Designing a nanobody against a bacterial CDGSH-type iron-binding zinc finger protein

The target is a bacterial iron-binding zinc finger CDGSH type domain-containing protein, possibly just one domain of it: MTEPVIAQKKPIIVELEAGKEYWWCACGRSKTQPFCDGSHQGTGIEPLCFREEKGGKRGMCCCKHTATPPYCDGTHKTLGD

The starting binder is a nanobody, numbered sequentially along its chain rather than by an antibody scheme: EVQLQESGGGLVQAGGSLRLSCAASGSSISDSRLGWYRQAPGKQREVVAVIKIGGHTNYVDSVKGRFTISRDNAKNTVYLQMNSLKPEDTAVYYCNVLRLYRGVRSEWGKGTLVTVSS

Predicted starting complex, target first:
Amino acid sequence: MTEPVIAQKKPIIVELEAGKEYWWCACGRSKTQPFCDGSHQGTGIEPLCFREEKGGKRGMCCCKHTATPPYCDGTHKTLGD
Amino acid sequence: EVQLQESGGGLVQAGGSLRLSCAASGSSISDSRLGWYRQAPGKQREVVAVIKIGGHTNYVDSVKGRFTISRDNAKNTVYLQMNSLKPEDTAVYYCNVLRLYRGVRSEWGKGTLVTVSS
């Protein structure tokens, strides 16, 4: 069983466009966090596809342990520092 | 699909202890990160503790040294031992199962109320 890699212990704030689809990196390996770059291949962890409804700034999980994927919920605070 | 049922909540005096249990059914939790979260009245739900697939645990600072999360994969259950309880620990406690393998899923229990009186 594969654990996700913690990409960073703080969220990344991104500006998302209304009506657009995005692919959140769930495995933590992407070089283009918070989004997929294909590095999930072979992990058994697939990116999460989601559609931005309203547009605006969103805090995206980069620790990969959020209980509300793909968004930060503060769970990174348990992971040290 | 996993279904989660918490138990063990109740009324306890400050300084006391409670053990929360969360029984999972429908699928195994062995491939999942497990967590306990809590929501006090008028507050947003906050993380308390997580336990990873490999068994490593992490805690929010306010509960370190007092709370212990554990898992028993054979019983498909996650626990939260809460010691030295304080009135500010009063909240509805929720267990959470996060599975990333073979599709991202986050599942919540219904919650169990913990009330700590002074």

All structures and binding effects described here are predicted by computer, not measured in a laboratory.

Is it worth changing the binder's Asn58 to Gly, given that this CDR2 residue rests against the target's Thr78 and Leu79? Probably, yes: a large gain in binding is predicted. Glycine only grazes Thr78, so added contact is not the explanation. Removing the side chain may relieve crowding or let the backbone settle more comfortably. This mutant becomes the best design so far.

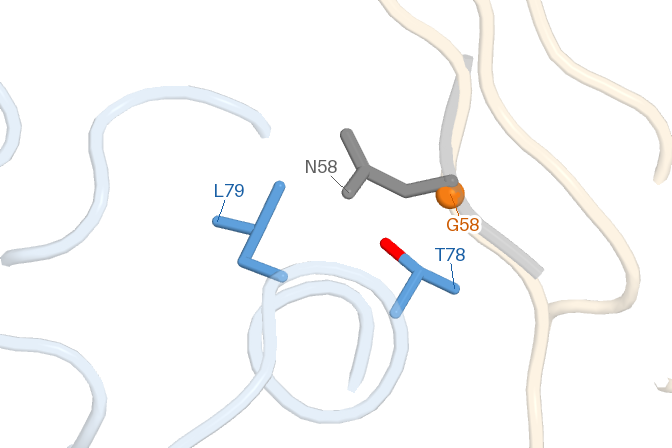
Binder Asn58 to Gly beside target Thr78 and Leu79, with the old side chain gray, the new one orange and target residues blue. Dashes in these pictures mark polar contacts in a single prediction; a bond that most other predictions lack is treated as absent in the text.

How would you rate Arg33 to Ala together with Arg102 to Gln? The binder's Arg33, in CDR1, lies against target His65, and its Arg102, in CDR3, makes a backbone-to-backbone hydrogen bond with target Gly44. Very harmful to predicted binding, and both are dropped. The mutant has no reliable placement on the target. Losing arginine's reach to His65 could matter, but the two effects cannot be separated.

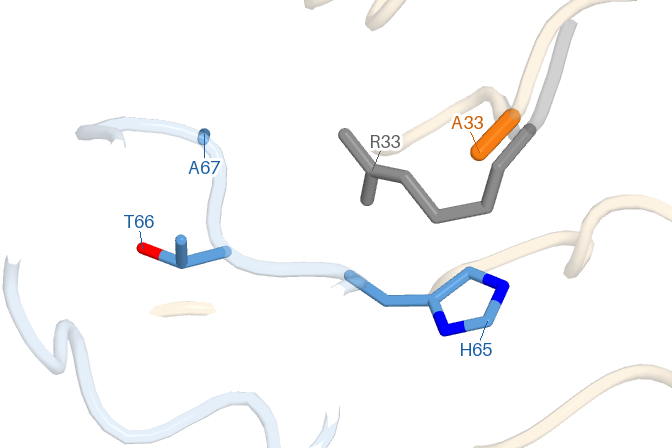
Binder Arg33 to Ala, with target His65, Thr66 and Ala67.

Does Asp31 to Glu, paired with Tyr59 to Asn, improve complementarity? The binder's Asp31, in CDR1, contacts target Met1, while its Tyr59, in CDR2, skims target Lys77 and Thr78. No, predicted binding is about the same, and neither is kept. Glu31 finds no steady partner and Asn59 skims the same residues, suggesting that these side chains contribute little at this stage.

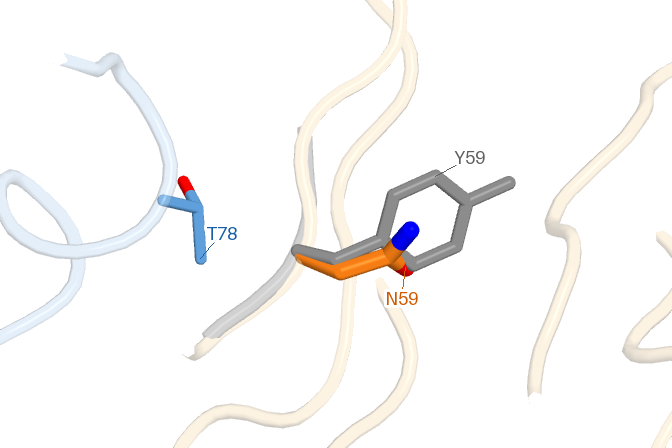
Binder Tyr59 to Asn, with target Thr78.

How would you describe the impact of Ser106 to Gln? This binder serine, in CDR3, hydrogen-bonds to the backbone of target Ala67 and sits against target Pro69. Negative, most likely: predicted binding falls, so serine stays. Glutamine still touches Pro69, but the hydrogen bond disappears, as does the contact of binder Leu98 with Pro69. A short hydroxyl side chain seems to fit where a longer one overshoots.

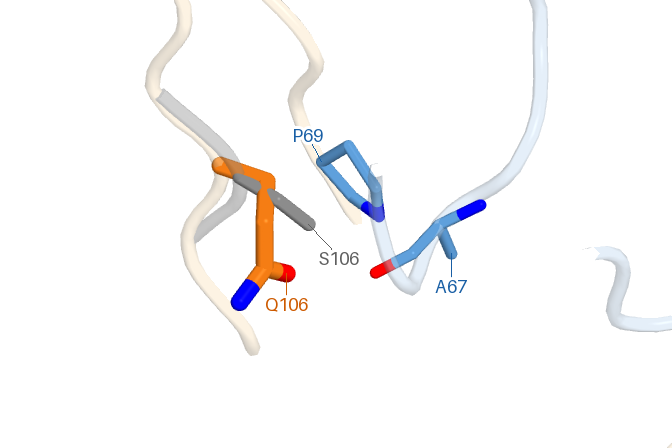
Binder Ser106 to Gln, with target Ala67 and Pro69.

Would Leu100 to Glu be worthwhile, where the binder's CDR3 leans on target Pro4 and Ile45? Probably not; binding is predicted to fall, and leucine remains. Glutamate keeps Pro4 but loses Ile45. A charged group is probably a poor match for these nonpolar side chains.

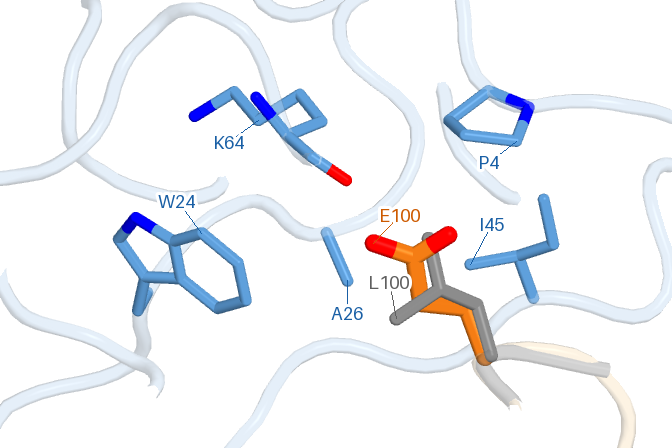
Binder Leu100 to Glu, with target Pro4, Ile45 and their neighbors.

What rating would you give Ser30 to Gln, at a binder CDR1 position that only brushes target Met1? Neutral, most likely: predicted binding hardly moves, and the mutation is left behind. Glutamine brushes Met1 too, and binder Ile53 gains a contact with that residue. Position 30 seems too peripheral for this swap to matter.

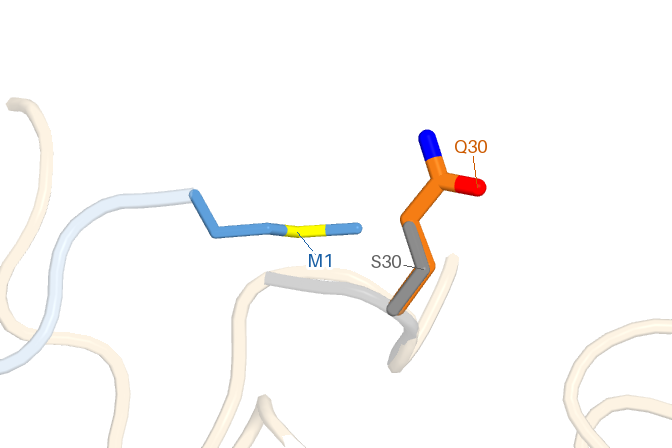
Binder Ser30 to Gln, with target Met1.

Does Val104 to Met improve the fit of the binder's CDR3, where valine nestles against target Trp24, Leu48 and Pro69? No, predicted binding worsens sharply, so valine stays. The model can no longer position the binder with confidence. Both residues are hydrophobic, which suggests that the site has room only for a compact side chain.

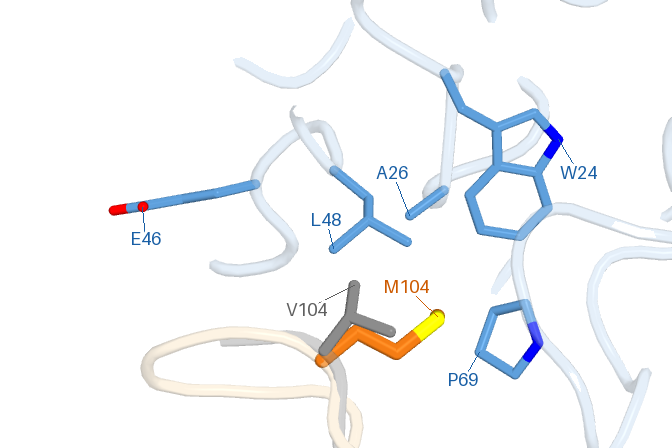
Binder Val104 to Met, with target Trp24, Leu48, Pro69 and nearby residues.

What is the impact of Arg102 to Asn with Val104 to Leu? These binder residues supply the backbone bond to target Gly44 and the packing against target Trp24, Leu48 and Pro69, respectively. Strongly negative for predicted binding; neither is kept. Again no dependable complex emerges. Leucine, like methionine, is larger than valine and may not fit, although Asn102 could share the blame.

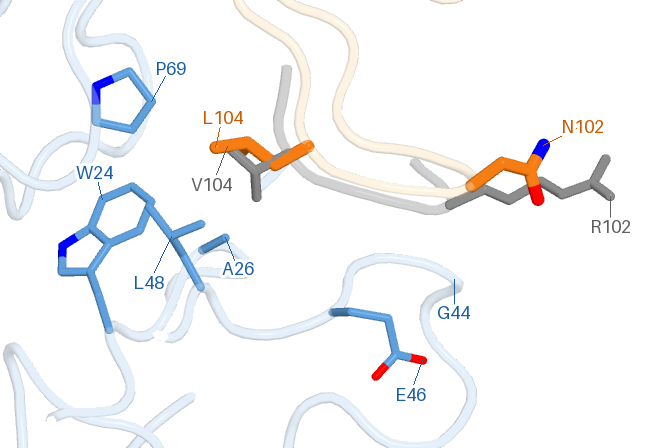
Binder Val104 to Leu and Arg102 to Asn, with target residues including Trp24, Gly44, Leu48 and Pro69.

Is Lys52 to Leu worth making in the binder's CDR2, where lysine lies against target Glu3 and His65? Probably, yes. A gain in binding is predicted, and this becomes the best design so far. Leucine touches the same residues. Despite the acidic Glu3, the position seems to reward packing more than positive charge, perhaps because leucine sheds water more easily than lysine.

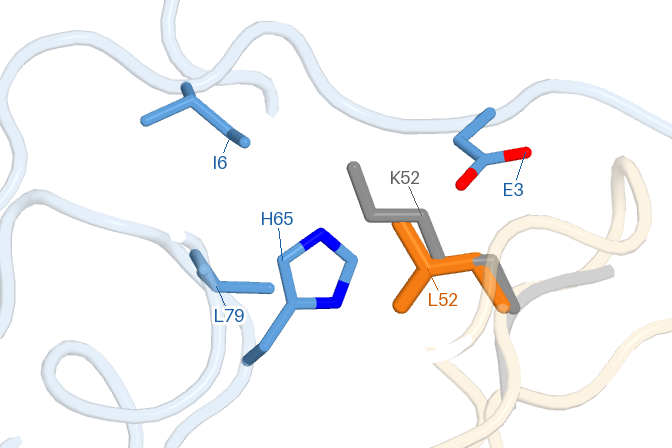
Binder Lys52 to Leu, with target Glu3, Ile6, His65 and Leu79.

How would you rate Val50 to Ile plus Ile53 to Asn, both in the binder's CDR2? Val50 only just reaches target Thr75, Thr78 and Leu79, while Ile53 contacts target Met1 and Glu3. Beneficial, most likely: predicted binding rises, and both join the best design so far. Ile50 now packs against those helical residues. Asn53 gives up Met1, keeps Glu3 and hydrogen-bonds to the backbone of target Thr2, which binder Asp31 now also touches. Filling a gap and pairing with backbone could each help, but neither is tested alone.

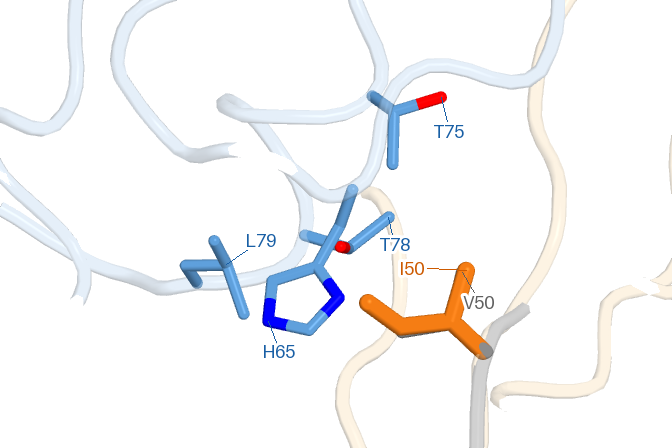
Binder Val50 to Ile, with target His65, Thr75, Thr78 and Leu79.

Do Arg33 to Phe and Tyr101 to Gln make the surfaces more complementary? The binder's Arg33 lies against target His65 and hydrogen-bonds to its backbone, while its CDR3 Tyr101 covers target Met1, Thr2 and Gly44. No, predicted binding is far weaker, and both are discarded. The binder's placement becomes uncertain. Phenylalanine cannot donate arginine's hydrogen bond and glutamine lacks tyrosine's broad ring, so either may be responsible.

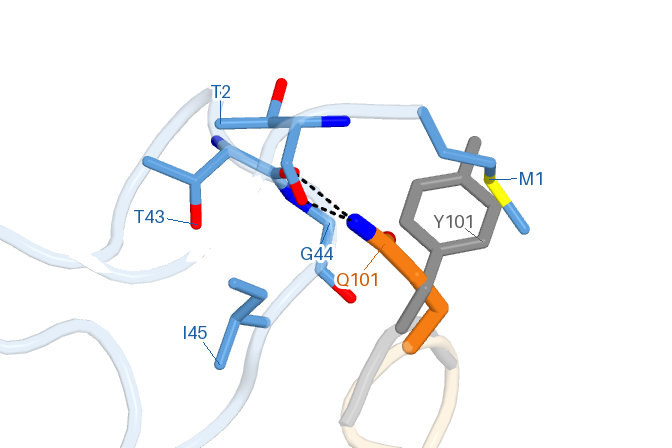
Binder Tyr101 to Gln, with target Met1, Thr2, Gly44 and their neighbors.

How would you describe the effect of Leu52 to Asn with Leu100 to Phe? The binder's Leu52 touches target Glu3 and His65, and its Leu100 touches target Pro4 and Ile45. Very negative for predicted binding, so both leucines stay. Asn52 hydrogen-bonds to Glu3 but leaves His65, which Phe100 adds to its contacts. Meanwhile binder Gly54 loses its backbone bond to Glu3, binder Asp31 loses target Thr2, and binder Ile50 loses target Leu79. The new contacts seem to come at the cost of the surrounding fit.

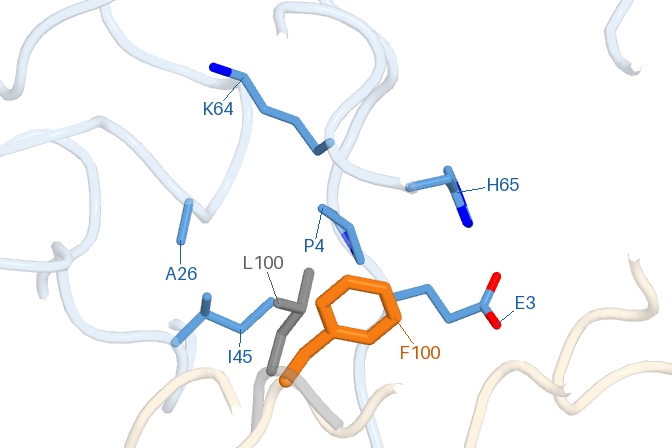
Binder Leu100 to Phe, with target residues including Pro4, Ile45 and His65.

Is it worth combining Tyr101 to Leu with Ser106 to Arg? The binder's tyrosine spans target Met1, Thr2 and Gly44, and its serine bonds to target Ala67 beside Pro69. Probably not; a steep fall in binding is predicted, and neither is adopted. Leu101 retains only Gly44, and Arg106 touches Pro69 without the hydrogen bond, as glutamine did. Binder Leu100 gains target Ala26, but binder Asp31 loses Thr2. Both mutations may contribute.

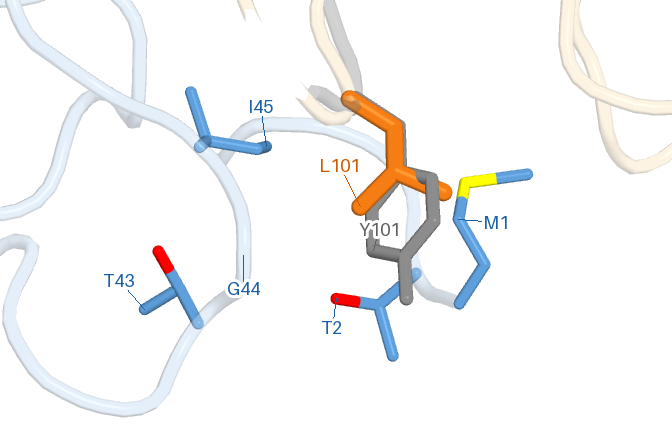
Binder Tyr101 to Leu, with target Met1, Thr2, Gly44 and adjacent residues.

Where would you rate Leu52 to Ile with Leu98 to Arg? The binder's Leu52 contacts target Glu3 and His65, and its CDR3 Leu98 contacts target His65 and Pro69. Very harmful to predicted binding; both are set aside. Ile52 loses Glu3, while Arg98 trades Pro69 for hydrogen bonds to the backbone of target Lys64 and Thr66. Binder Arg33 and Tyr37 gain bonds to target Thr75 and Asp73, respectively, but Arg33 stops packing against His65 and binder Val47 leaves Thr75. Extra hydrogen bonds apparently fail to repay the disturbed packing.

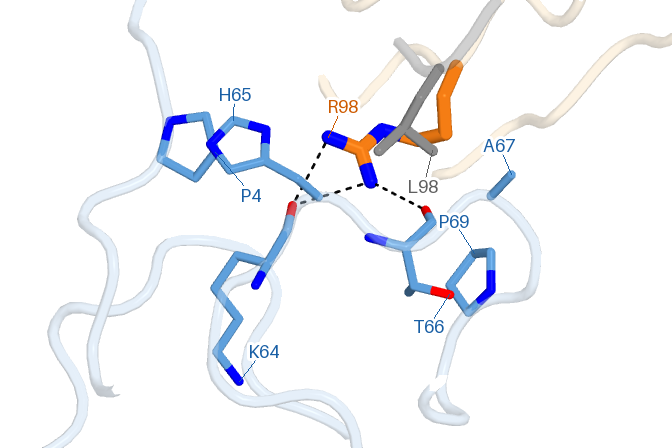
Binder Leu98 to Arg, with target residues including Lys64, His65, Thr66 and Pro69.

Does the binder's Leu100 to Thr give a better match to target Pro4 and Ile45, which the leucine touches? No, predicted binding worsens greatly, and leucine is retained. Threonine reaches both, but binder Gly54 loses its bond to target Glu3, binder Ile50 leaves target Thr78, and binder Asp31 shifts from target Thr2 to Met1. Taken with glutamate and phenylalanine, this suggests that leucine's size and nonpolar shape help seat the whole binder.

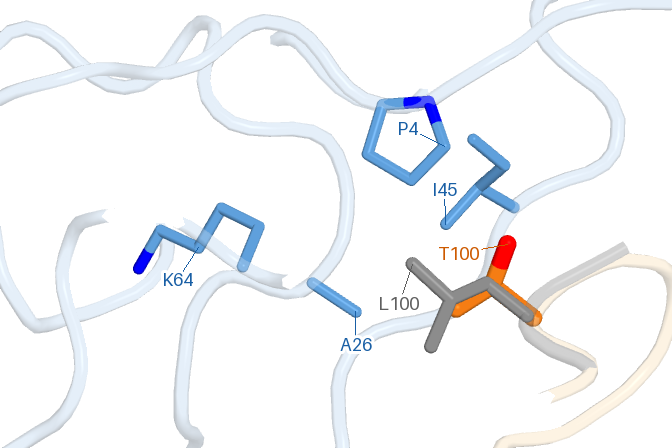
Binder Leu100 to Thr, with target Pro4, Ala26, Ile45 and Lys64.

What impact would you expect from the binder's Ile50 to Leu, where isoleucine packs against target Thr75, Thr78 and Leu79? Strongly negative for predicted binding, so isoleucine stays. Leucine misses Leu79, and binder Asp31 and Tyr101 both lose target Thr2. These side chains are isomers, so branching near the backbone, which isoleucine shares with the original valine, is probably what suits this spot.

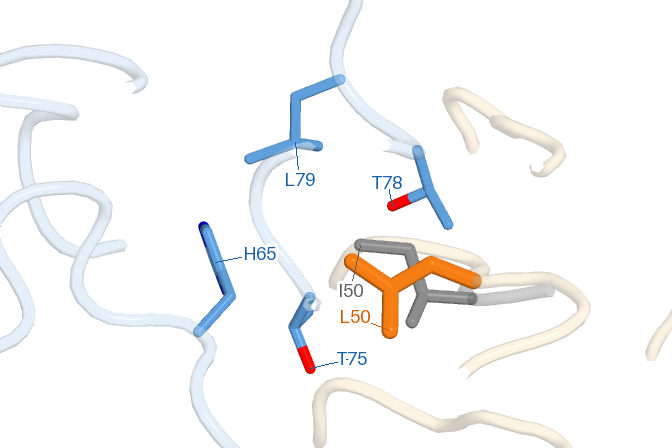
Binder Ile50 to Leu, with target His65, Thr75, Thr78 and Leu79.

Is the binder's Asp31 to Gly worth making, now that the aspartate rests on target Thr2? Probably not; binding is predicted to fall, and aspartate remains. Glycine merely grazes target Met1, while binder Leu52 loses target Glu3 and binder Tyr101 loses Thr2. Glutamate was tolerated here in an earlier double mutant, so glycine's flexibility or lack of a side chain may be what loosens the hold on the target's N-terminus.

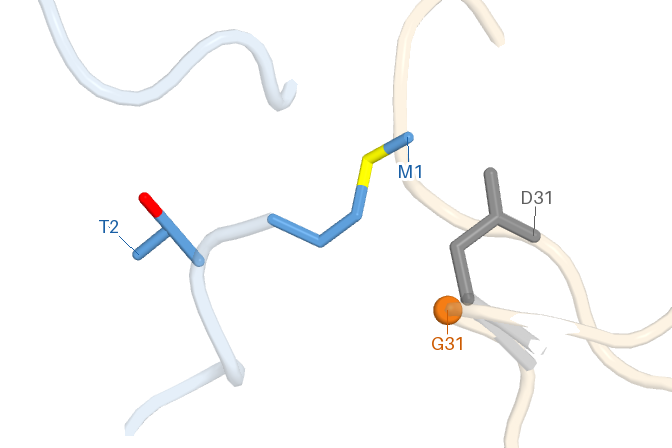
Binder Asp31 to Gly, with target Met1 and Thr2.

How would you rate the binder's Arg33 to Leu, replacing the residue that lies against target His65 and bonds to its backbone? Very harmful to predicted binding, and arginine is kept. No trustworthy binding arrangement appears, as in the mutants carrying alanine or phenylalanine here. This mutation acts alone, so it supports the inference that the position needs arginine's long reach and hydrogen-bond donors.

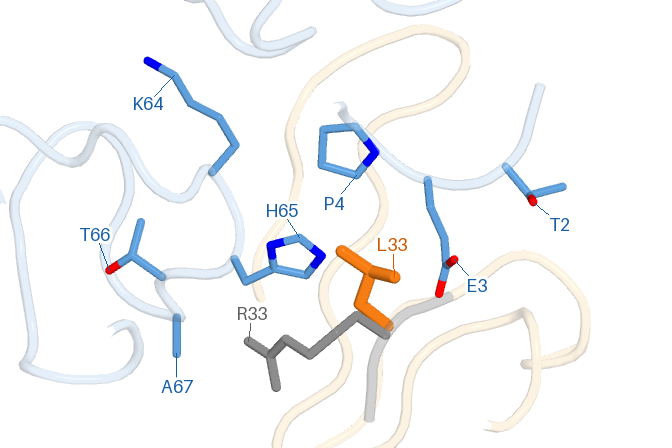
Binder Arg33 to Leu, with target His65 and surrounding residues.

The best design overall carries Val50 to Ile, Lys52 to Leu, Ile53 to Asn and Asn58 to Gly. It is predicted to bind far better than the starting nanobody, with a confidently modelled interface. Its sequence is: EVQLQESGGGLVQAGGSLRLSCAASGSSISDSRLGWYRQAPGKQREVVAIILNGGHTGYVDSVKGRFTISRDNAKNTVYLQMNSLKPEDTAVYYCNVLRLYRGVRSEWGKGTLVTVSS

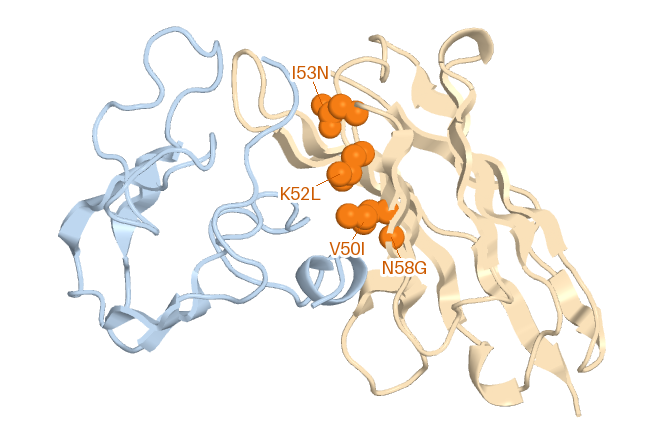
The whole final complex, with the target pale blue, the binder pale orange and the side chains that differ from the start as orange spheres.

For this target, the predictions favor short or well-placed donors facing exposed backbone: binder Arg33 at target His65, Ser106 at target Ala67 and, less certainly, Asn53 at target Thr2. Binder Gly54 and Arg102 add backbone bonds to target Glu3 and Gly44, and framework residues Tyr37, Val47 and Trp108 support the area around target Ala67, Thr75 and Thr78.

They also favor closely sized nonpolar side chains: binder Ile50 against the target's Thr75 to Leu79 helix, Leu52 against target Glu3 and His65, Leu100 against target Pro4 and Ile45, and Val104 against target Leu48 and Pro69. Binder Leu98 and Tyr101 look worth keeping, though they change only in double mutants. Glycine suits binder position 58, while position 30 appears tolerant.

The predictions argue against replacing binder Arg33 with a nonpolar residue, enlarging positions 104 or 106, putting a polar or charged residue at 100, or using glycine at 31. Even isoleucine to leucine at 50 is costly in the models, and new hydrogen bonds do not appear to compensate for lost packing.